Antibody Fv variants against alpha/beta-tubulin-N-acetyltransferase 9

A tryptophan on a helix marks this site on vertebrate alpha/beta-tubulin-N-acetyltransferase 9, where the third hypervariable loop of the antibody's VH chain, CDR-H3, meets the target. All structures and outcomes here come from computation, with no affinity measured.

Target sequence: MRLNQNTLLLGKKVVLVPYTSEHVPRYHEWMKSEELQRLTASEPLTLEQEYAMQRSWREDADKCTFIVLDAEKWQAQPGTTEESCMVGDVNLFLTDLEDPTLGEIEVMIAEPSCRGKGLGTEAVLAMLSYGGDPQTDSE

Starting design: VH: QVQLVQSGAEVKKPGASVKVSCKASGYDITEGDVNWVRQAPGQGLEWMGDIYHKDGSTQYDKKFQGRVTMTRDTSISTAYMELSRLRSDDTAVYYCARLNYYAFTPTGMDVWGQGTTVTVSS VL: DIQMTQSPSFLSASVGDRVTITCRASQGINSELAWYQQKPEKAPKRLIYAASNLSSGVPSRFSGSGSGTEFTLTISSLQPEDFATYYCQQLDTRATTFGQGTKLEIK

The two are predicted to dock like this:
Amino acid sequence: MRLNQNTLLLGKKVVLVPYTSEHVPRYHEWMKSEELQRLTASEPLTLEQEYAMQRSWREDADKCTFIVLDAEKWQAQPGTTEESCMVGDVNLFLTDLEDPTLGEIEVMIAEPSCRGKGLGTEAVLAMLSYGGDPQTDSE
Amino acid sequence: QVQLVQSGAEVKKPGASVKVSCKASGYDITEGDVNWVRQAPGQGLEWMGDIYHKDGSTQYDKKFQGRVTMTRDTSISTAYMELSRLRSDDTAVYYCARLNYYAFTPTGMDVWGQGTTVTVSS
Amino acid sequence: DIQMTQSPSFLSASVGDRVTITCRASQGINSELAWYQQKPEKAPKRLIYAASNLSSGVPSRFSGSGSGTEFTLTISSLQPEDFATYYCQQLDTRATTFGQGTKLEIK
């Protein structure tokens, strides 16, 4: 999180913004889904625990978390909040802090209506440009 | 309710093998990584290995490499740990545990089996 | 291999005391650490995950802190049911590692 806190990444279909506490309520709503919990092997959290988890990720030296926004929604309604455009997240986990090209990318497209439209691929490509050439392990 | 139920106690002679079962109830065994942890009498917790939830691949602690085999049968939501060429110092309680995650971040072993006592004596 | 060293290995305390147990990792593990409580003849129970997040159903007198290489479990006011053995566990690598344990006994 500290590595990317001032970074915005632009793609054709997506905008990647740093994960902040303002995104937590929407992220929490996604993770109430039993389907997403199963797909990511996730245990359920309360909203308070979600904020605590975001703070833990913020302090993590080897993790970069971006929220994926739908670029078309972002353009279509000027003044729209980031929360209303959120479709998922993408994470870069650095395997070796001394070699930033060694890492893993995890992507989640949480909005069911947004799946299968190439948004995950765009997010991974933007992350690869940002973090070099890490190993990809997406679900 | 989510639980892991293990097979019963075993008494074995040196040189034999033991196979302990661990059945998931209230969740599917592929939801989280199945880990095996043992504890000798009066001793601490010793990680033996795991089965990764995504692909079923295993990783074993080097102390047990070559003697341990971990498998799962997803059709009956059951995992197994087999330890061969038993020695008296393999006498321990053997636990299975689910290592869980939150959004790709490991959160630890949130569900534990009741333990299976394996006694190795002549 | 990441080694986890707990201190102290043994602690004697009275009901109502504030107790602190520390865990040191041989290399940085960020906040990927869990704490467990184990009572005699019982399976361990997870208390804390991600270094500081309280598991559901765990009393609020338990708390965790730290990141990197140094971690602390604190019990703010010791209760009779808290006499147990406590373990830390690093989760930074798939080959996870437990500390050697801290046995907490009544003084």

Numbering is sequential along each chain, not by an antibody scheme. Binder residues are marked VH or VL, and unmarked residues belong to the target.

Round 1 makes VH A103R in CDR-H3, where the alanine rests against W57 and its backbone hydrogen-bonds to S42. The variant is expected to be a stronger binder and becomes the current lead. The arginine keeps those contacts, reaches M108 and forms a salt bridge with D89, while VH F104 shifts toward W57, K63 and N91. A long, positive side chain probably suits this acidic stretch of the target's strands.

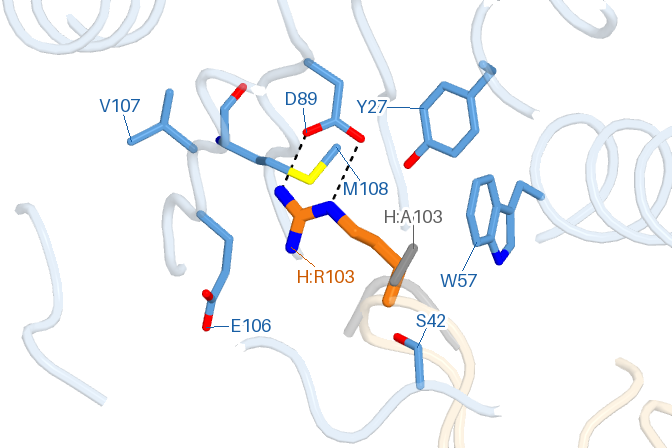
VH A103R near W57, D89, E106 and M108, with the old side chain gray, the new one orange and target residues blue. Throughout, dashed lines are the polar contacts of just the one model drawn; some don't hold up in repeat predictions, and the text doesn't count them.

Round 2 tries VH N100L, at a CDR-H3 asparagine that only grazes A41, S42 and E43. A stronger binder is predicted, and the change is kept. Leucine settles against E43, and VH D110 no longer sits close to that like charge. Better packing and less repulsion may both contribute.

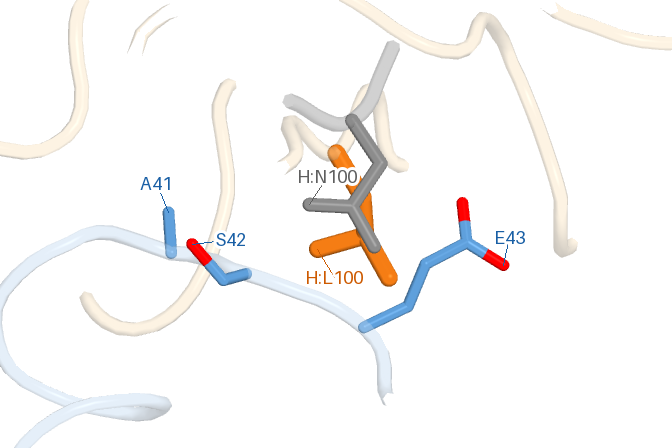
VH N100L beside target A41, S42 and E43.

Round 3 combines VH D110N/VL E32Y. The CDR-H3 aspartate has no steady target contact, while the CDR-L1 glutamate lies near D60 and forms a salt bridge with K63. This pair is expected to give a weaker binder and is dropped. The asparagine finds no partner either, and the tyrosine offers K63 a hydrogen bond. Losing the salt bridge may outweigh any relief from repulsion by D60, though neither change is tested alone.

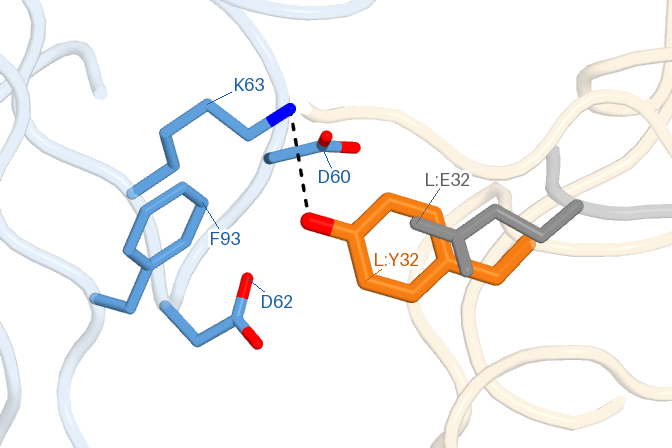
VL E32Y with target D60, D62, K63 and F93.

Round 4 makes VH R103L. In the current lead, the arginine touches W57 and M108 and pairs with both D89 and E106. The prediction is a weaker binder, so arginine stays. Leucine keeps the backbone bond to S42 and lies against Y27, M31, T40 and W57, but this packing apparently cannot replace the salt bridges.

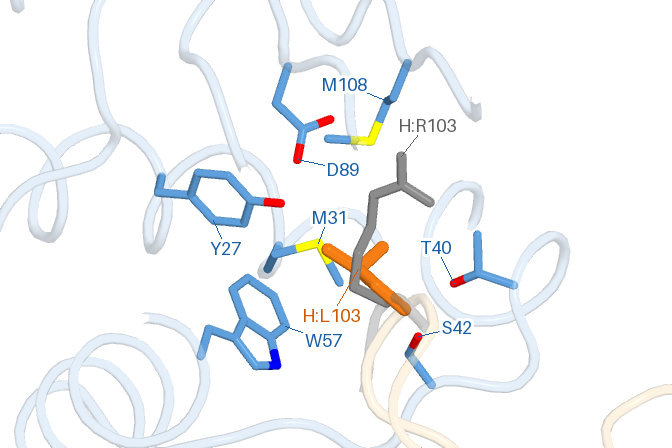
VH R103L among target Y27, M31, T40, W57 and D89.

Round 5 tests VH Y102S. This CDR-H3 tyrosine nestles among M31, L45, E50, M53 and W57 and hydrogen-bonds to E50. The serine variant is expected to be a weaker binder and is set aside. Only the contact with M53 survives, suggesting that serine leaves a largely hydrophobic pocket underfilled.

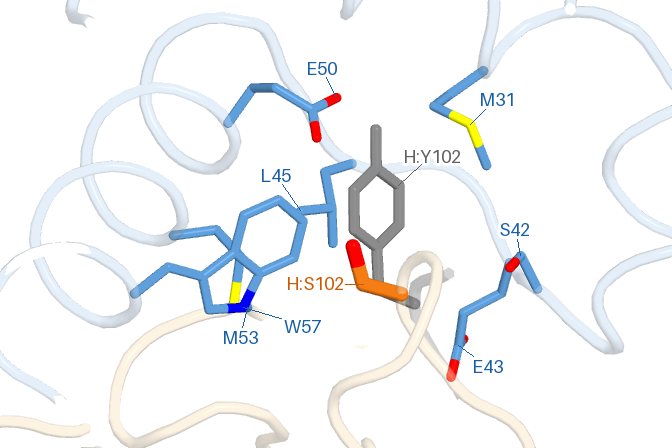
VH Y102S among target M31, L45, E50, M53 and W57.

Round 6, VH Y102Q/F104M, replaces the same tyrosine along with the phenylalanine that touches W57, K63, N91 and F93. A far weaker binder is predicted, and neither change is kept. Glutamine still hydrogen-bonds to E50 but loses M31, while methionine retains F93 and otherwise moves to E104 and E106. The backbone bond from VH R103 to S42 also disappears. The rings may brace the loop better than flexible side chains do, although their separate shares are unknown.

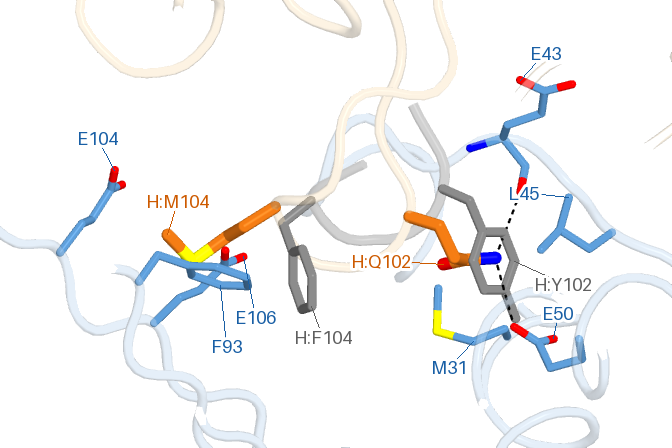
VH Y102Q/F104M with target M31, L45, E50, F93, E104 and E106.

Round 7 pairs VH Y101E/VL A50W. The CDR-H3 tyrosine leans on A41 and forms backbone-to-backbone hydrogen bonds with A41 and E43, while the CDR-L2 alanine scarcely reaches M53. The result is expected to be a far weaker binder, so the current lead stands. Glutamate keeps the backbone bonds but loses the packing, and tryptophan meets L45 and M53. Nearby, VH Y102 loses W57, and VH R103 loses its bonds to S42 and E106. Added negative charge at an acidic site, added bulk, or both may unsettle CDR-H3.

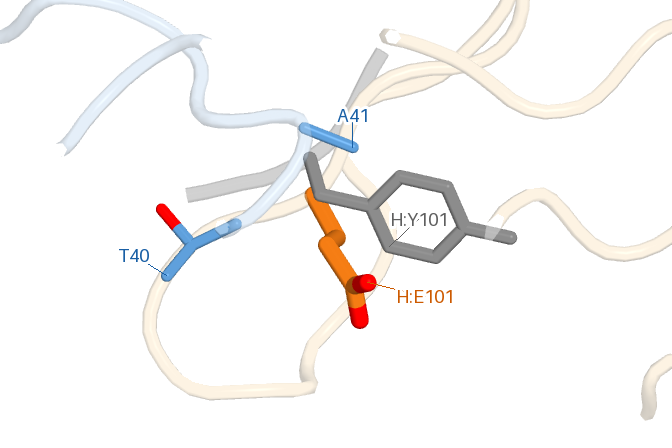
VH Y101E beside target T40 and A41.

Round 8 introduces VL N53Y/D92Y. The CDR-L2 asparagine touches Q49, and the CDR-L3 aspartate has no lasting target contact. Together the changes are expected to make a stronger binder, and both join the current lead. VL Y53 lies across L45, Q49 and M53 and hydrogen-bonds to the backbone of Q49 and M53, while VL Y92 touches and hydrogen-bonds to D62. Broader coverage of the helix could explain the gain, as could removing a negative charge near an acidic loop.

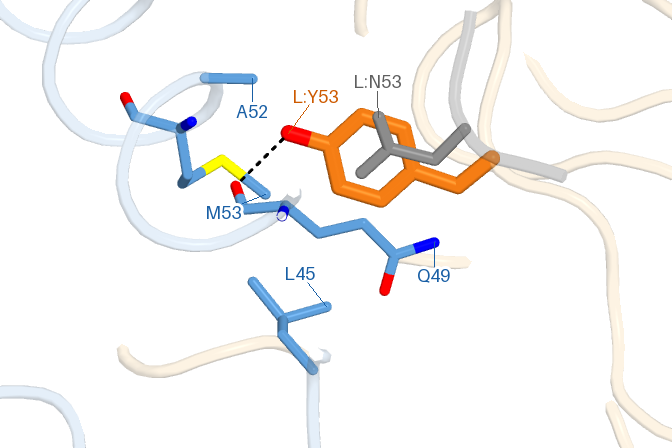
VL N53Y with target L45, Q49, A52 and M53.

Round 9 makes VL Y92N, replacing the tyrosine that now contacts D62. Predicted binding is about the same, and the current lead keeps its tyrosine. Asparagine only brushes D62, which suggests that the tyrosine's contacts there add little.

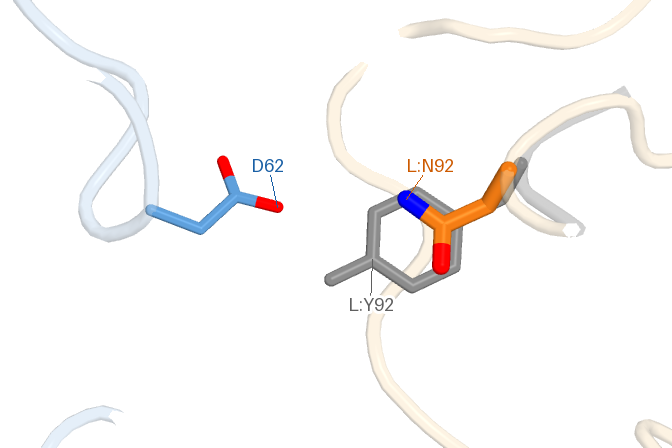
VL Y92N beside target D62.

Round 10 turns to CDR-H1 with VH E31V, where the glutamate lies against R38 and forms a salt bridge with it. The variant is expected to be a comparable binder and is not adopted. Valine still touches R38 without pairing with its charge. The salt bridge may be worth little, as often happens when water competes for the charged groups.

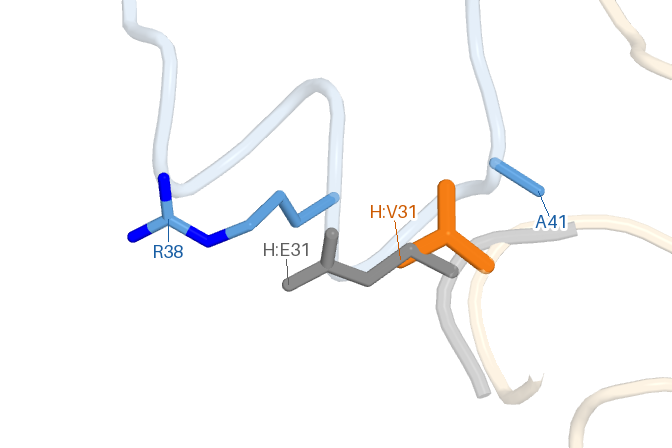
VH E31V near target R38 and A41.

Round 11 tries VL Y49R, at a framework tyrosine resting on L45. Expected binding is essentially unchanged, and tyrosine remains. Arginine forms a salt bridge with E43 and hydrogen-bonds to Q49 and the backbone of P44. These gains may be offset by losing the L45 contact and by VH D110 again lying close to E43.

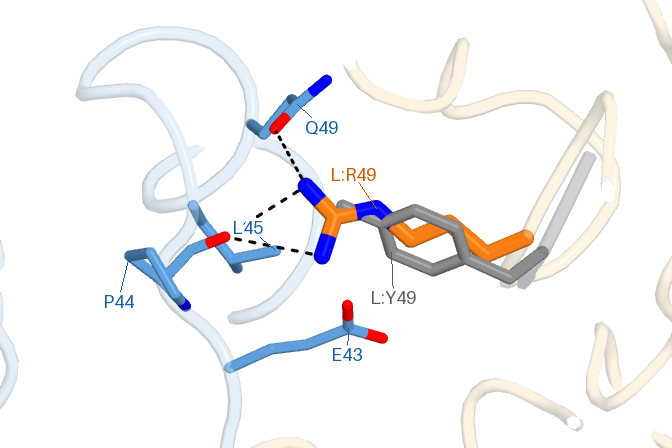
VL Y49R with target E43, P44, L45 and Q49.

Round 12 makes VL Y92F, removing the hydroxyl from the tyrosine that hydrogen-bonds to D62. A similar binder is predicted, leaving the current lead in place. Phenylalanine makes only glancing contact with D62. Taken with the asparagine variant, this implies that the gain in round 8 owes more to VL Y53, or to losing the aspartate, than to bonding with D62.

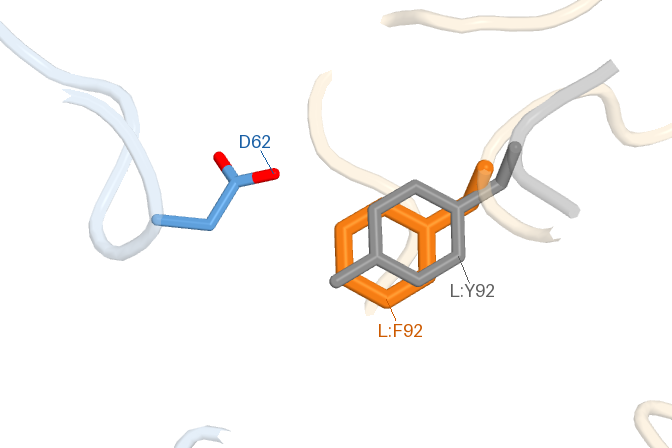
VL Y92F beside target D62.

Round 13 tests VH R103M, at the arginine that touches W57 and M108 and forms salt bridges with D89 and E106. This variant is expected to be a far weaker binder and is discarded. Methionine keeps the backbone bond to S42 and contacts Y27, M31, W57 and M108, but cannot pair with the acids. VH Y102 and VH F104 also lose W57, and the latter loses K63. As with leucine, the missing charge is a likely cause, and the disturbed neighbours may explain the larger drop.

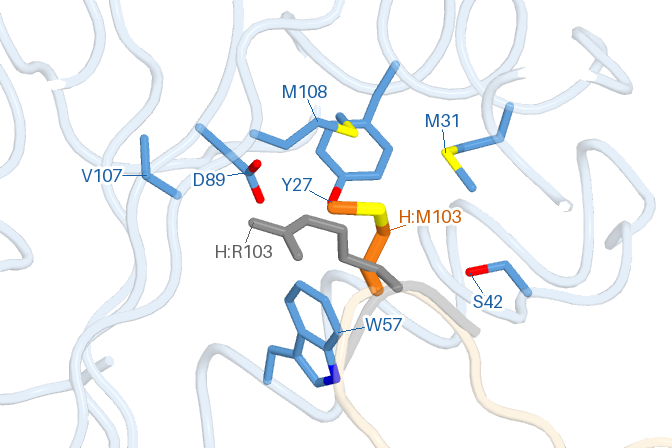
VH R103M among target Y27, M31, W57, D89 and M108.

Round 14 combines VH H53I/T107Y. The CDR-H2 histidine sits against A41, and the CDR-H3 threonine hydrogen-bonds to E43. The prediction is a far weaker binder, and neither change is carried forward. The variant cannot be placed reliably on the target, so there are no contacts to explain the loss or assign it to either change.

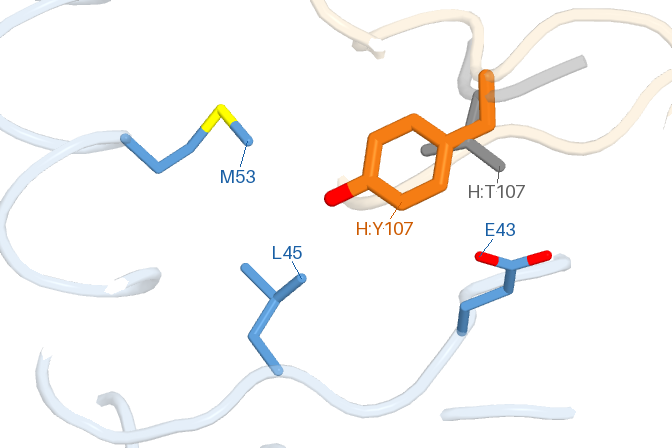
VH T107Y with target E43, L45 and M53.

The best design of the series is the one from round 8, carrying VH N100L/A103R and VL N53Y/D92Y. It is expected to be a far stronger binder than the start, and its interface is modelled with confidence.

Final design: VH: QVQLVQSGAEVKKPGASVKVSCKASGYDITEGDVNWVRQAPGQGLEWMGDIYHKDGSTQYDKKFQGRVTMTRDTSISTAYMELSRLRSDDTAVYYCARLLYYRFTPTGMDVWGQGTTVTVSS VL: DIQMTQSPSFLSASVGDRVTITCRASQGINSELAWYQQKPEKAPKRLIYAASYLSSGVPSRFSGSGSGTEFTLTISSLQPEDFATYYCQQLYTRATTFGQGTKLEIK

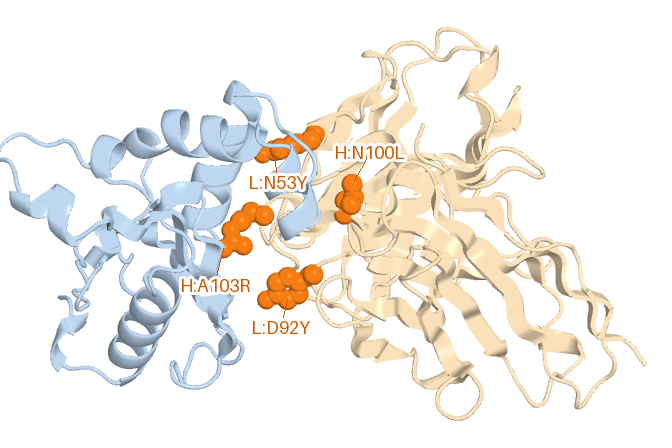
The whole final complex, with the target pale blue, the binder pale orange and side chains that differ from the start shown as orange spheres.

Against this target, the predictions favor a CDR-H3 that combines aromatic packing around W57 with a positive charge reaching D89 and E106. That means arginine at VH 103 and tyrosine at VH 102, whose ring fills the space by M31, L45 and M53 while it bonds to E50. Leucine is preferred to asparagine at VH 100, beside E43. Support for aromatic rings at VH 101, VH 104 and VL 53, and for a glutamate at VL 32 facing K63, is less direct because it comes from paired changes. VH 31, VL 49 and VL 92 tolerate the alternatives tried.

The predictions argue against uncharged hydrophobic residues at VH 103, a small side chain at VH 102, and flexible replacements for both rings at VH 102 and VH 104. The pairs VH Y101E/VL A50W, VH H53I/T107Y and VH D110N/VL E32Y are also best avoided.